# Minibinder variants against 8-oxo-dGTP diphosphatase

The site on this gammaproteobacterial 8-oxo-dGTP diphosphatase posed a problem of mixed chemistry. An alanine-rich helix offered small nonpolar side chains, while the neighbouring strands and loops presented charges, rings and backbone groups. A 67-residue helical minibinder had to accommodate both kinds of surface.

Target sequence: MKVIDVAVGVIKREQEIYISKRAADLHQGGKWEFPGGKQESGETSAQALTRELKEEVGIQVIHIQDYMLIEHDYGDKCVRLHIQLVDKFSGEPTHLEGQISRWVNIAQLTDFDFPAANVAIVAKLQQEFL

Starting binder sequence: SMSEREVIEFFKELQRLFGEAAREPGKAKALYAKFIKLLKDNAGRIPSEYKNIVEALIEQFKKYKAQ

The two are predicted to dock like this:
């Protein structure tokens, strides 16, 4: 079974989380997501996320910690989502690929459509910080 | 098993139950019962690729109920 590791960033400032809409989802009524990307050969999840957040949203990560591990089994492959909490960074998140993005209060995250894998992340955030 | 569209609607309803529990903690036990019923009503239809996500959601909702 092939395993694909993906780093996913929960960028938190006080009680708010940074989320964005994928371009493909804009054509179909939009799903929201947390920024991130595939780990490259030789990267830790933290290194991958640091690189991805600079590339996608223009921030420099200062503090990062493991938050959740979510596995999604597609039969011939398994995607492992390494969810990491980023609560210190420099710069202002701006989606550099032109996607719609928002800061959203944790209490209001359930007002947004997320892919199934991300629903568990939202549940954990609300349980821990509300 | 569920189609892709049915999976989307299934997880949207689970998310709605979590959101209501977050906004109304006094209803958490009743909302957990609805959450468990939704899982039971669909148990044989949930594609296996979502098994770990479903287990994570059960664990998180139990923490709401315990409050």
């Amino acid at each position: 079974m092939k395993v694909i590791d993906v780093a996913v960033g929960v960028i938190k400032r006080e009680q708010e989380i940074y989320i964005s809409k994928r371009a493909a989802d804009l054509h179909q009524g939009g799903k929201w997501e947390f920024p991130g990307g595939k780990q490259e050969s030789g990267e830790t999840s933290a290194q991958a996320l640091t690189r991805e957040l600079k590339e996608e949203v223009g921030i420099q990560v200062i503090h990062i910690q493991d938050y959740m591990l979510i596995e999604h089994d597609y039969g011939d492959k398994c995607v492992r989502l390494h969810i990491q909490l980023v609560d210190k960074f420099s710069g202002e998140p701006t989606h550099l690929e032109g996607q719609i993005s928002r800061w959203v209060n944790i209490a209001q995250l359930t007002d947004f459509d997320f892919p199934a894998a991300n629903v568990a992340i939202v549940a954990k955030l609300q349980q821990e910080f509300l | 098993s569920m189609s892709e569209r049915e999976v989307i609607e299934f997880f949207k309803e689970l998310q709605r139950l979590f959101g209501e529990a977050a906004r109304e903690p006094g209803k958490a036990k009743a909302l957990y019962a609805k959450f468990i019923k939704l899982l039971k009503d669909n148990a044989g239809r949930i594609p296996s690729e979502y098994k770990n996500i479903v287990e994570a959601l059960i664990e998180q909702f139990k923490k709401y109920k315990a409050q």

All structures and outcomes came from computation, and none was measured by experiment. Each mutant was built from and compared with the reference, meaning the best design up to that point.

## 1. p.Phe18Ile

Binder Phe18, in helix 1, became a β-branched isoleucine. Its original contacts were unknown, because the starting design could not be placed reliably on the target. The short version for p.Phe18Ile: likely worse binding, by prediction. The mutant's placement was also uncertain, so no contact explained the result.

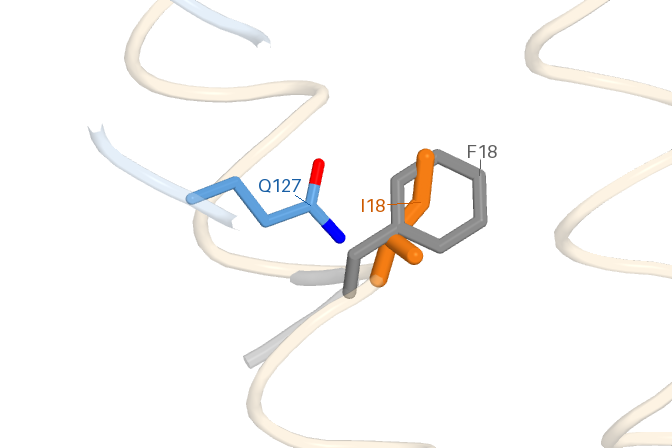
Binder p.Phe18Ile near target Gln127, with the old binder laid onto the new pose, the old side chain gray, the new one orange and the target residue blue. Each close-up shows one of several predicted models, with close polar atoms joined by dashes; the text goes by what most predictions agree on, which may be fewer bonds.

## 2. p.Phe18Thr

The same phenylalanine, its partners unknown, became a small, polar threonine. Computed scoring of p.Phe18Thr against the target placed it below the reference. No dependable binding mode emerged, although lost nonpolar surface was a possible cause.

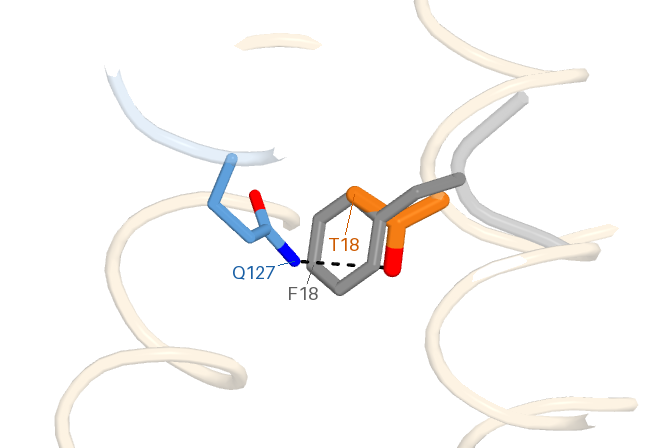
Binder p.Phe18Thr near target Gln127, with the old binder laid onto the new pose.

## 3. p.Phe18Tyr

Tyrosine added a hydroxyl to the ring of binder Phe18, which still had no assignable contacts. Were the binder to take on p.Phe18Tyr, the predicted result would be a loss of binding. The complex remained ill defined, but an aromatic ring alone appeared insufficient.

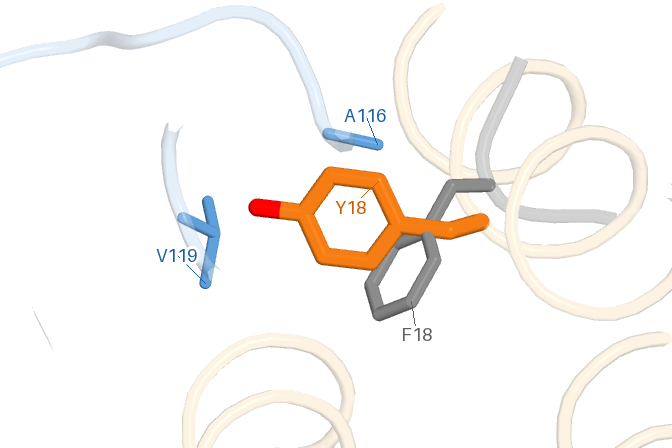
Binder p.Phe18Tyr near target Ala116 and Val119, with the old binder laid onto the new pose.

## 4. p.Glu49Ala

Alanine removed the negative charge of binder Glu49, a helix 3 residue whose contacts were likewise unresolved. In the p.Glu49Ala mutant, the modelled interaction with the target was weakened. The structure was too uncertain to say why, and the starting design remained the reference.

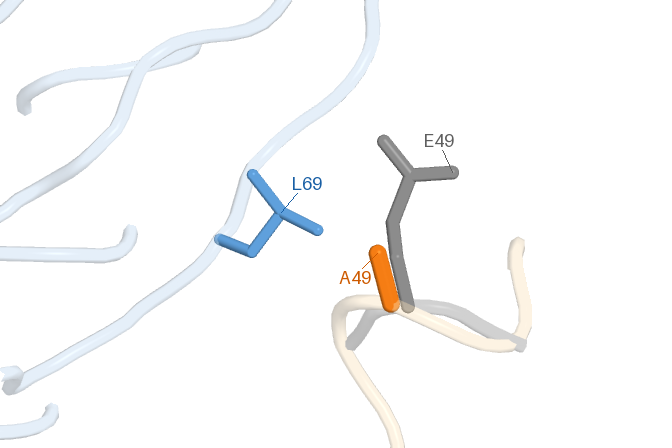
Binder p.Glu49Ala near target Leu69, with the old binder laid onto the new pose.

## 5. p.Tyr64Ala

Binder Tyr64, in helix 3 and without established partners, was cut back to alanine. Annotation for p.Tyr64Ala: predicted to enhance affinity. The binder now took a well-defined position, with its Ala64 just grazing target Gln127. Since alanine contributed so little contact, the bulky tyrosine had probably obstructed the approach to the target helix. The mutation was carried forward.

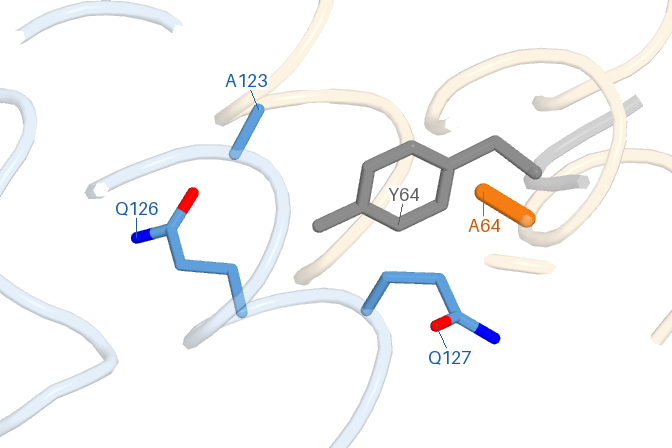
Binder p.Tyr64Ala with target Ala123, Gln126 and Gln127.

## 6. p.Phe18Met

In the new reference, binder Phe18 rested against target Ala123. The p.Phe18Met mutant was built from this design and was predicted to be the weaker binder. It could no longer be positioned reliably, suggesting that a flexible nonpolar chain was a poor substitute for a rigid ring.

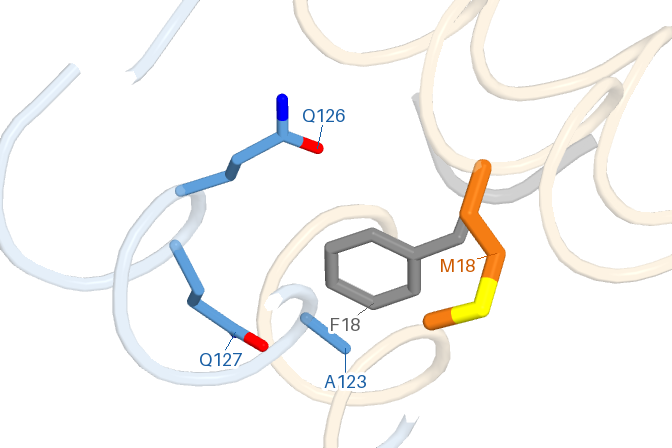
Binder p.Phe18Met with target Ala123, Gln126 and Gln127.

## 7. p.Lys12Ile, p.Leu57Phe and p.Gln67Asn

Three binder residues changed together. Lys12 in helix 1 had formed a salt bridge with target Asp113, Leu57 in helix 3 had lain against target Val119 and Ala120, and loop residue Gln67 had hydrogen-bonded to the backbone of target Gln127. The short version for this trio: much worse predicted binding. No trustworthy contacts remained. The lost charge, the larger ring and the shorter amide could each have contributed, but their effects were inseparable.

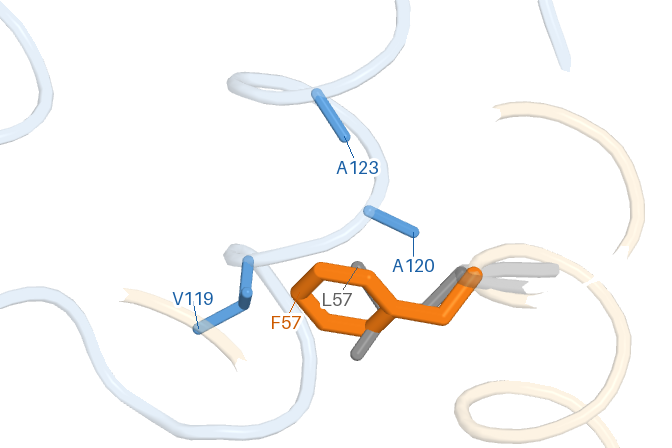
Binder p.Leu57Phe with target Val119, Ala120 and Ala123.

## 8. p.Lys12His

Binder Lys12, the salt-bridge partner of target Asp113, became histidine. Scoring of p.Lys12His placed its predicted binding below the reference, and its orientation on the target became uncertain. Histidine, shorter and mostly uncharged at neutral pH, probably paired less well with the carboxylate.

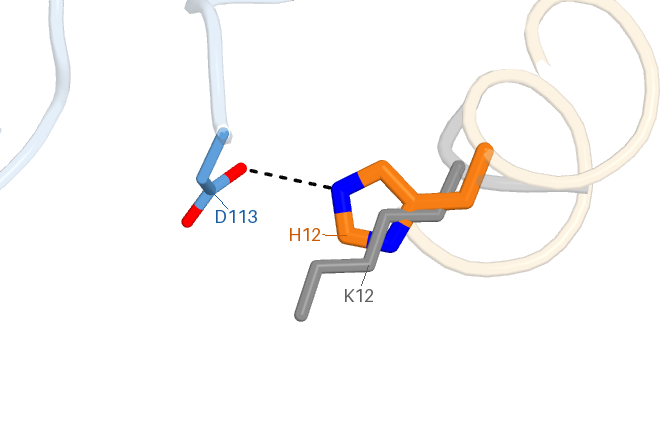
Binder p.Lys12His with target Asp113.

## 9. p.Ala22Glu

Binder Ala22 in helix 1 had sat against target Gln126. Were the binder to take on p.Ala22Glu, the expected result would be a large loss of binding. The model gave no settled arrangement. One possibility was that a carboxylate was costly to accommodate near nonpolar target Leu130.

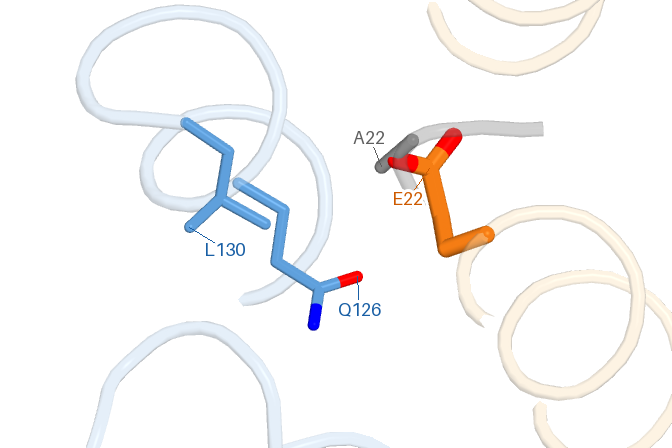
Binder p.Ala22Glu with target Gln126 and Leu130.

## 10. p.Phe18Leu

Leucine replaced binder Phe18, the ring lying on target Ala123. In the p.Phe18Leu mutant, the computed interaction was greatly weakened, and no reliable complex formed. With isoleucine, threonine, tyrosine and methionine also disfavoured, the position seemed to need a side chain that was both flat and wholly nonpolar.

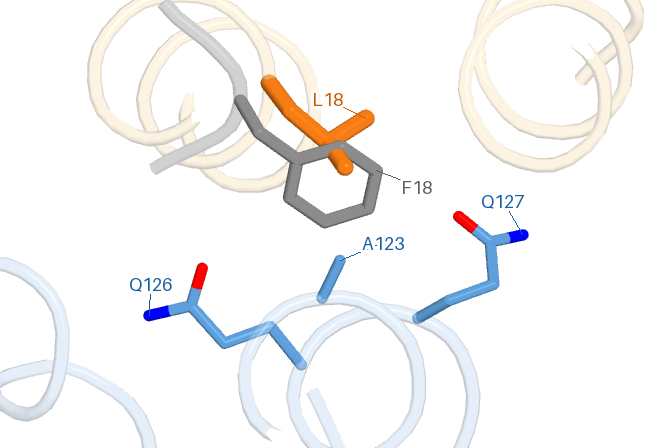
Binder p.Phe18Leu with target Ala123, Gln126 and Gln127.

## 11. p.Phe11Asn

Binder Phe11 in helix 1, which had covered target Ala116, became asparagine. Annotation for p.Phe11Asn: predicted to reduce affinity sharply. New contacts could not be assigned. A small polar amide presumably could not shield the alanine's methyl group from water as the ring had.

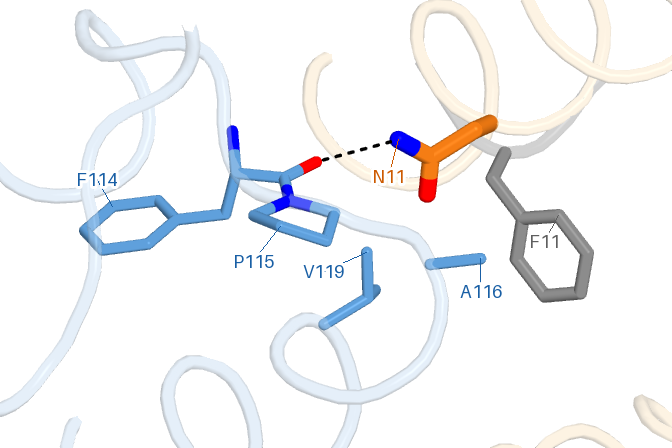
Binder p.Phe11Asn with target Phe114, Pro115, Ala116 and Val119.

## 12. p.Gln60Val

Binder Gln60 in helix 3 had leaned on target Ala123 and Lys124. The p.Gln60Val mutant was built from the reference and was, by prediction, much the stronger binder.

Valine kept both contacts and added target Gln127, while binder Phe18 gained packing against target Thr110, Val119 and Val122. Some polar links disappeared: the salt bridge from binder Lys12 to target Asp113, and the hydrogen bonds from binder Arg23 to target Thr110 and from binder Asn52 to the backbone of target Glu71. A compact nonpolar side chain apparently seated the helices better, outweighing those losses. The mutation joined p.Tyr64Ala in the reference.

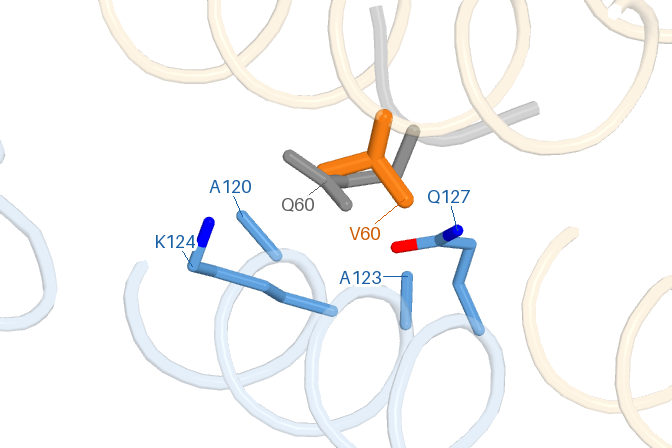
Binder p.Gln60Val with target Ala120, Ala123, Lys124 and Gln127.

## 13. p.Ala56Ile

Binder Ala56 in helix 3, which had only brushed target Met68 and Ala120, became isoleucine. The short version for p.Ala56Ile: likely better binding, according to the model.

Binder Ile56 and Ile53 both now pressed on target Ile70, and binder Asn52 regained its hydrogen bond to the backbone of target Glu71. Binder Glu49 traded its packing and backbone hydrogen bond with target Asp73 for contact with target Tyr74, while binder Ala22 eased away from target Gln126. The larger side chain probably filled space beside the target strand. The mutation was retained.

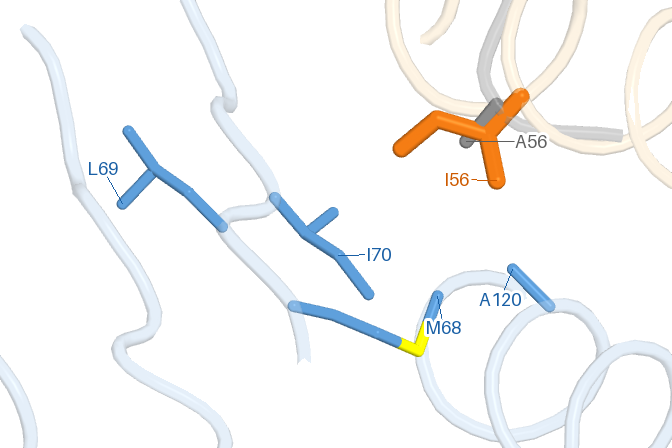
Binder p.Ala56Ile with target Met68, Leu69, Ile70 and Ala120.

## 14. p.Ile8Val, p.Gln15Met and p.Ser48Arg

In binder helix 1, Ile8 had scarcely reached target Lys31, whereas Gln15 had hydrogen-bonded to the target backbone at Thr110 and Phe112 and lain against target Thr110 and Val119. Ser48 in binder helix 3 had skimmed target Asp73. Computed scoring of the triple mutant placed it below the reference.

Binder Val8 remained marginal, and binder Arg48 formed a salt bridge with target Asp73. Binder Met15 contacted target Thr110, Val119 and Val122 but lacked the hydrogen bonds. Binder Phe18 shifted from those same residues to target Gln126, and binder Leu57 gained target Val119. The lost hydrogen bonds and ring packing may have outweighed the new salt bridge, although no single mutation could be blamed.

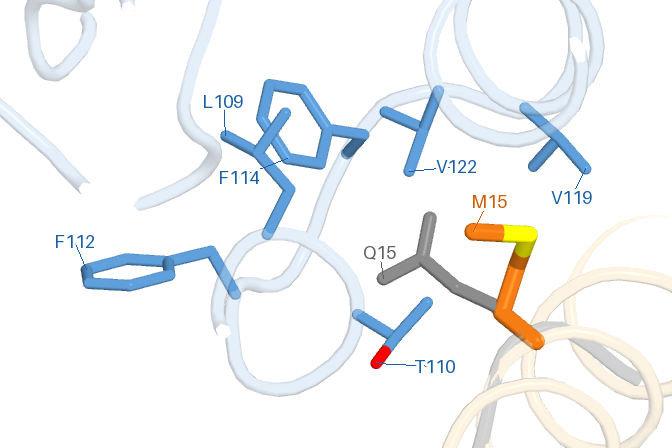
Binder p.Gln15Met with target Thr110, Phe112, Val119 and Val122.

## 15. p.Glu49Tyr

Binder Glu49 had rested on target Tyr74 and hydrogen-bonded through its own backbone to target His72. Were the binder to take on p.Glu49Tyr, the modelled result would be a loss of binding.

Tyrosine lay against both target rings, but the hydrogen bond was gone. Binder Ile56 and Leu57 gained target Met68 and Val119, respectively, while binder Phe18 again lost target Thr110, Val119 and Val122. The added bulk may have shifted the binder at the expense of packing elsewhere. Alanine had also fared worse here, so size was probably only part of the reason.

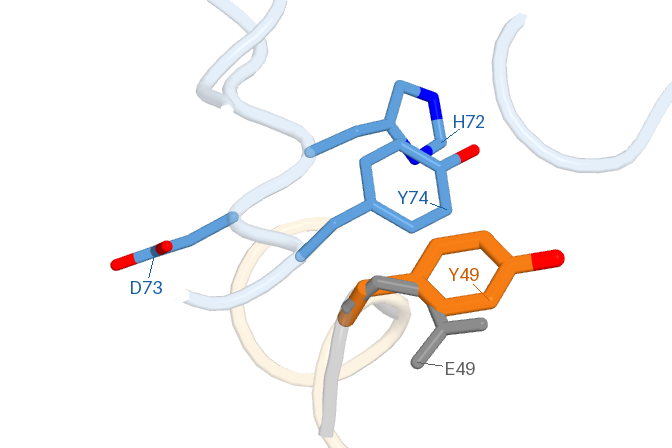
Binder p.Glu49Tyr with target His72, Asp73 and Tyr74.

## 16. p.Gln15Ala

Binder Gln15, which had bonded to the target backbone at Thr110 and Phe112 and touched target Val119, was shortened to alanine. In the p.Gln15Ala mutant, the predicted interaction was greatly weakened.

Alanine kept only the contact with target Val119, and binder Ala64 and Gln67 both let go of target Gln127. A new hydrogen bond from binder Glu4 to target His27 and packing of binder Leu57 against target Val119 did not compensate. The glutamine amide appeared to anchor helix 1, consistent with the mutant containing methionine there.

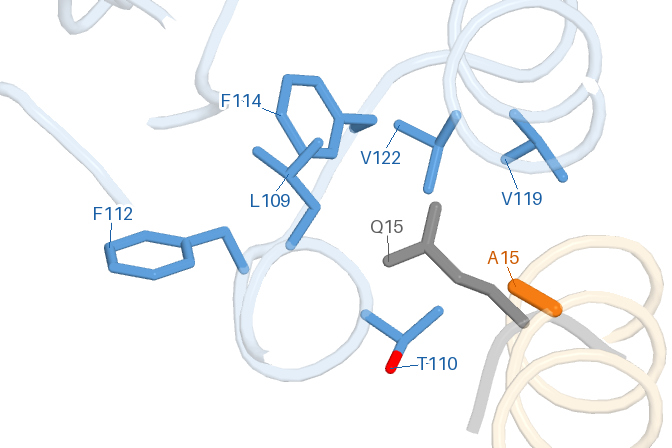
Binder p.Gln15Ala with target Thr110, Phe112, Val119 and Val122.

## 17. p.Ile8Asp, p.Ala22Ile and p.Phe35Met

Binder Ile8 had made only glancing contact with target Lys31, as had binder Ala22 with target Gln126 and Leu130. Phe35 in binder helix 2 had no consistent target partner. Annotation for the three mutations together: predicted to enhance affinity.

Binder Asp8 formed a salt bridge with target Lys31, despite lying near the like charge of target Asp113. Binder Ile22 settled against target Gln126 and Leu130, and binder Met35 made no lasting contact. Binder Glu4 gained a hydrogen bond to target His27, and binder Phe18 added target Gln126. Both charge pairing and nonpolar bulk at binder position 22, where glutamate had been disfavoured, plausibly helped, but neither was tested alone. All three mutations were kept.

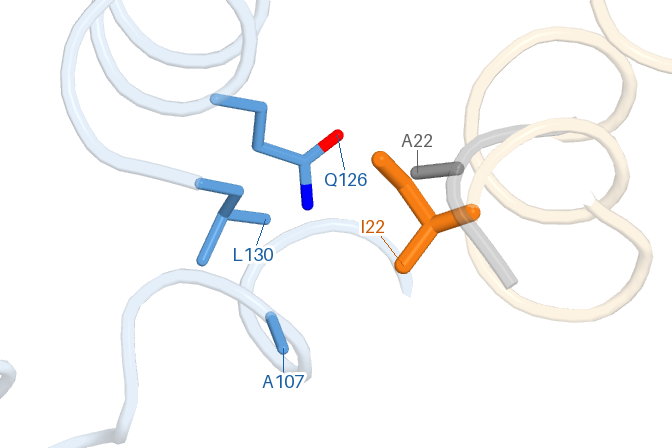
Binder p.Ala22Ile with target Ala107, Gln126 and Leu130.

## The resulting design

The best design overall carried p.Ile8Asp, p.Ala22Ile, p.Phe35Met, p.Ala56Ile, p.Gln60Val and p.Tyr64Ala. It ranked far above the start in predicted binding, and its interface was modelled with confidence.

Final binder sequence: SMSEREVDEFFKELQRLFGEAIREPGKAKALYAKMIKLLKDNAGRIPSEYKNIVEILIEVFKKAKAQ

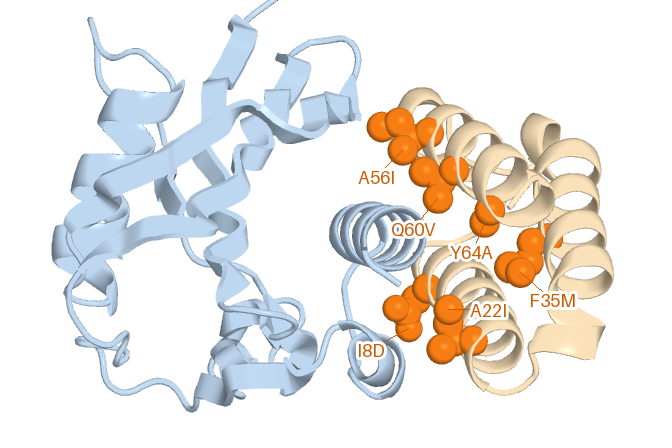
The whole final complex, with the target pale blue, the binder pale orange and the side chains that differ from the start as orange spheres.

## What this target wanted from a binder

The predictions favoured nonpolar cover for the target's alanine-rich helix. Binder helix 1 supplied Phe11 over target Ala116 and Phe18 across target Val119, Val122 and Ala123. Binder helix 3 supplied Leu57 on target Ala120, compact Val60 and aromatic Phe61 on target Ala123, and a small Ala64 beside target Gln127. Binder Ile53 and Ile56 extended the packing to target Ile70.

Around that core, the models preferred binder Gln15 for hydrogen bonds to the target backbone, a positive binder Lys12 opposite target Asp113, and binder Glu49 beside target His72 and Tyr74. Binder Asp8 facing target Lys31 and binder Ile22 facing target Leu130 were supported only as part of a combination.

On the binder, the predictions argued against replacing Phe18, shortening Gln15, putting a small polar residue at position 11 or a negative charge at 22, and placing tyrosine at 49 or 64. An extra local contact was not enough when the packing or backbone hydrogen bonds of helix 1 were lost with it.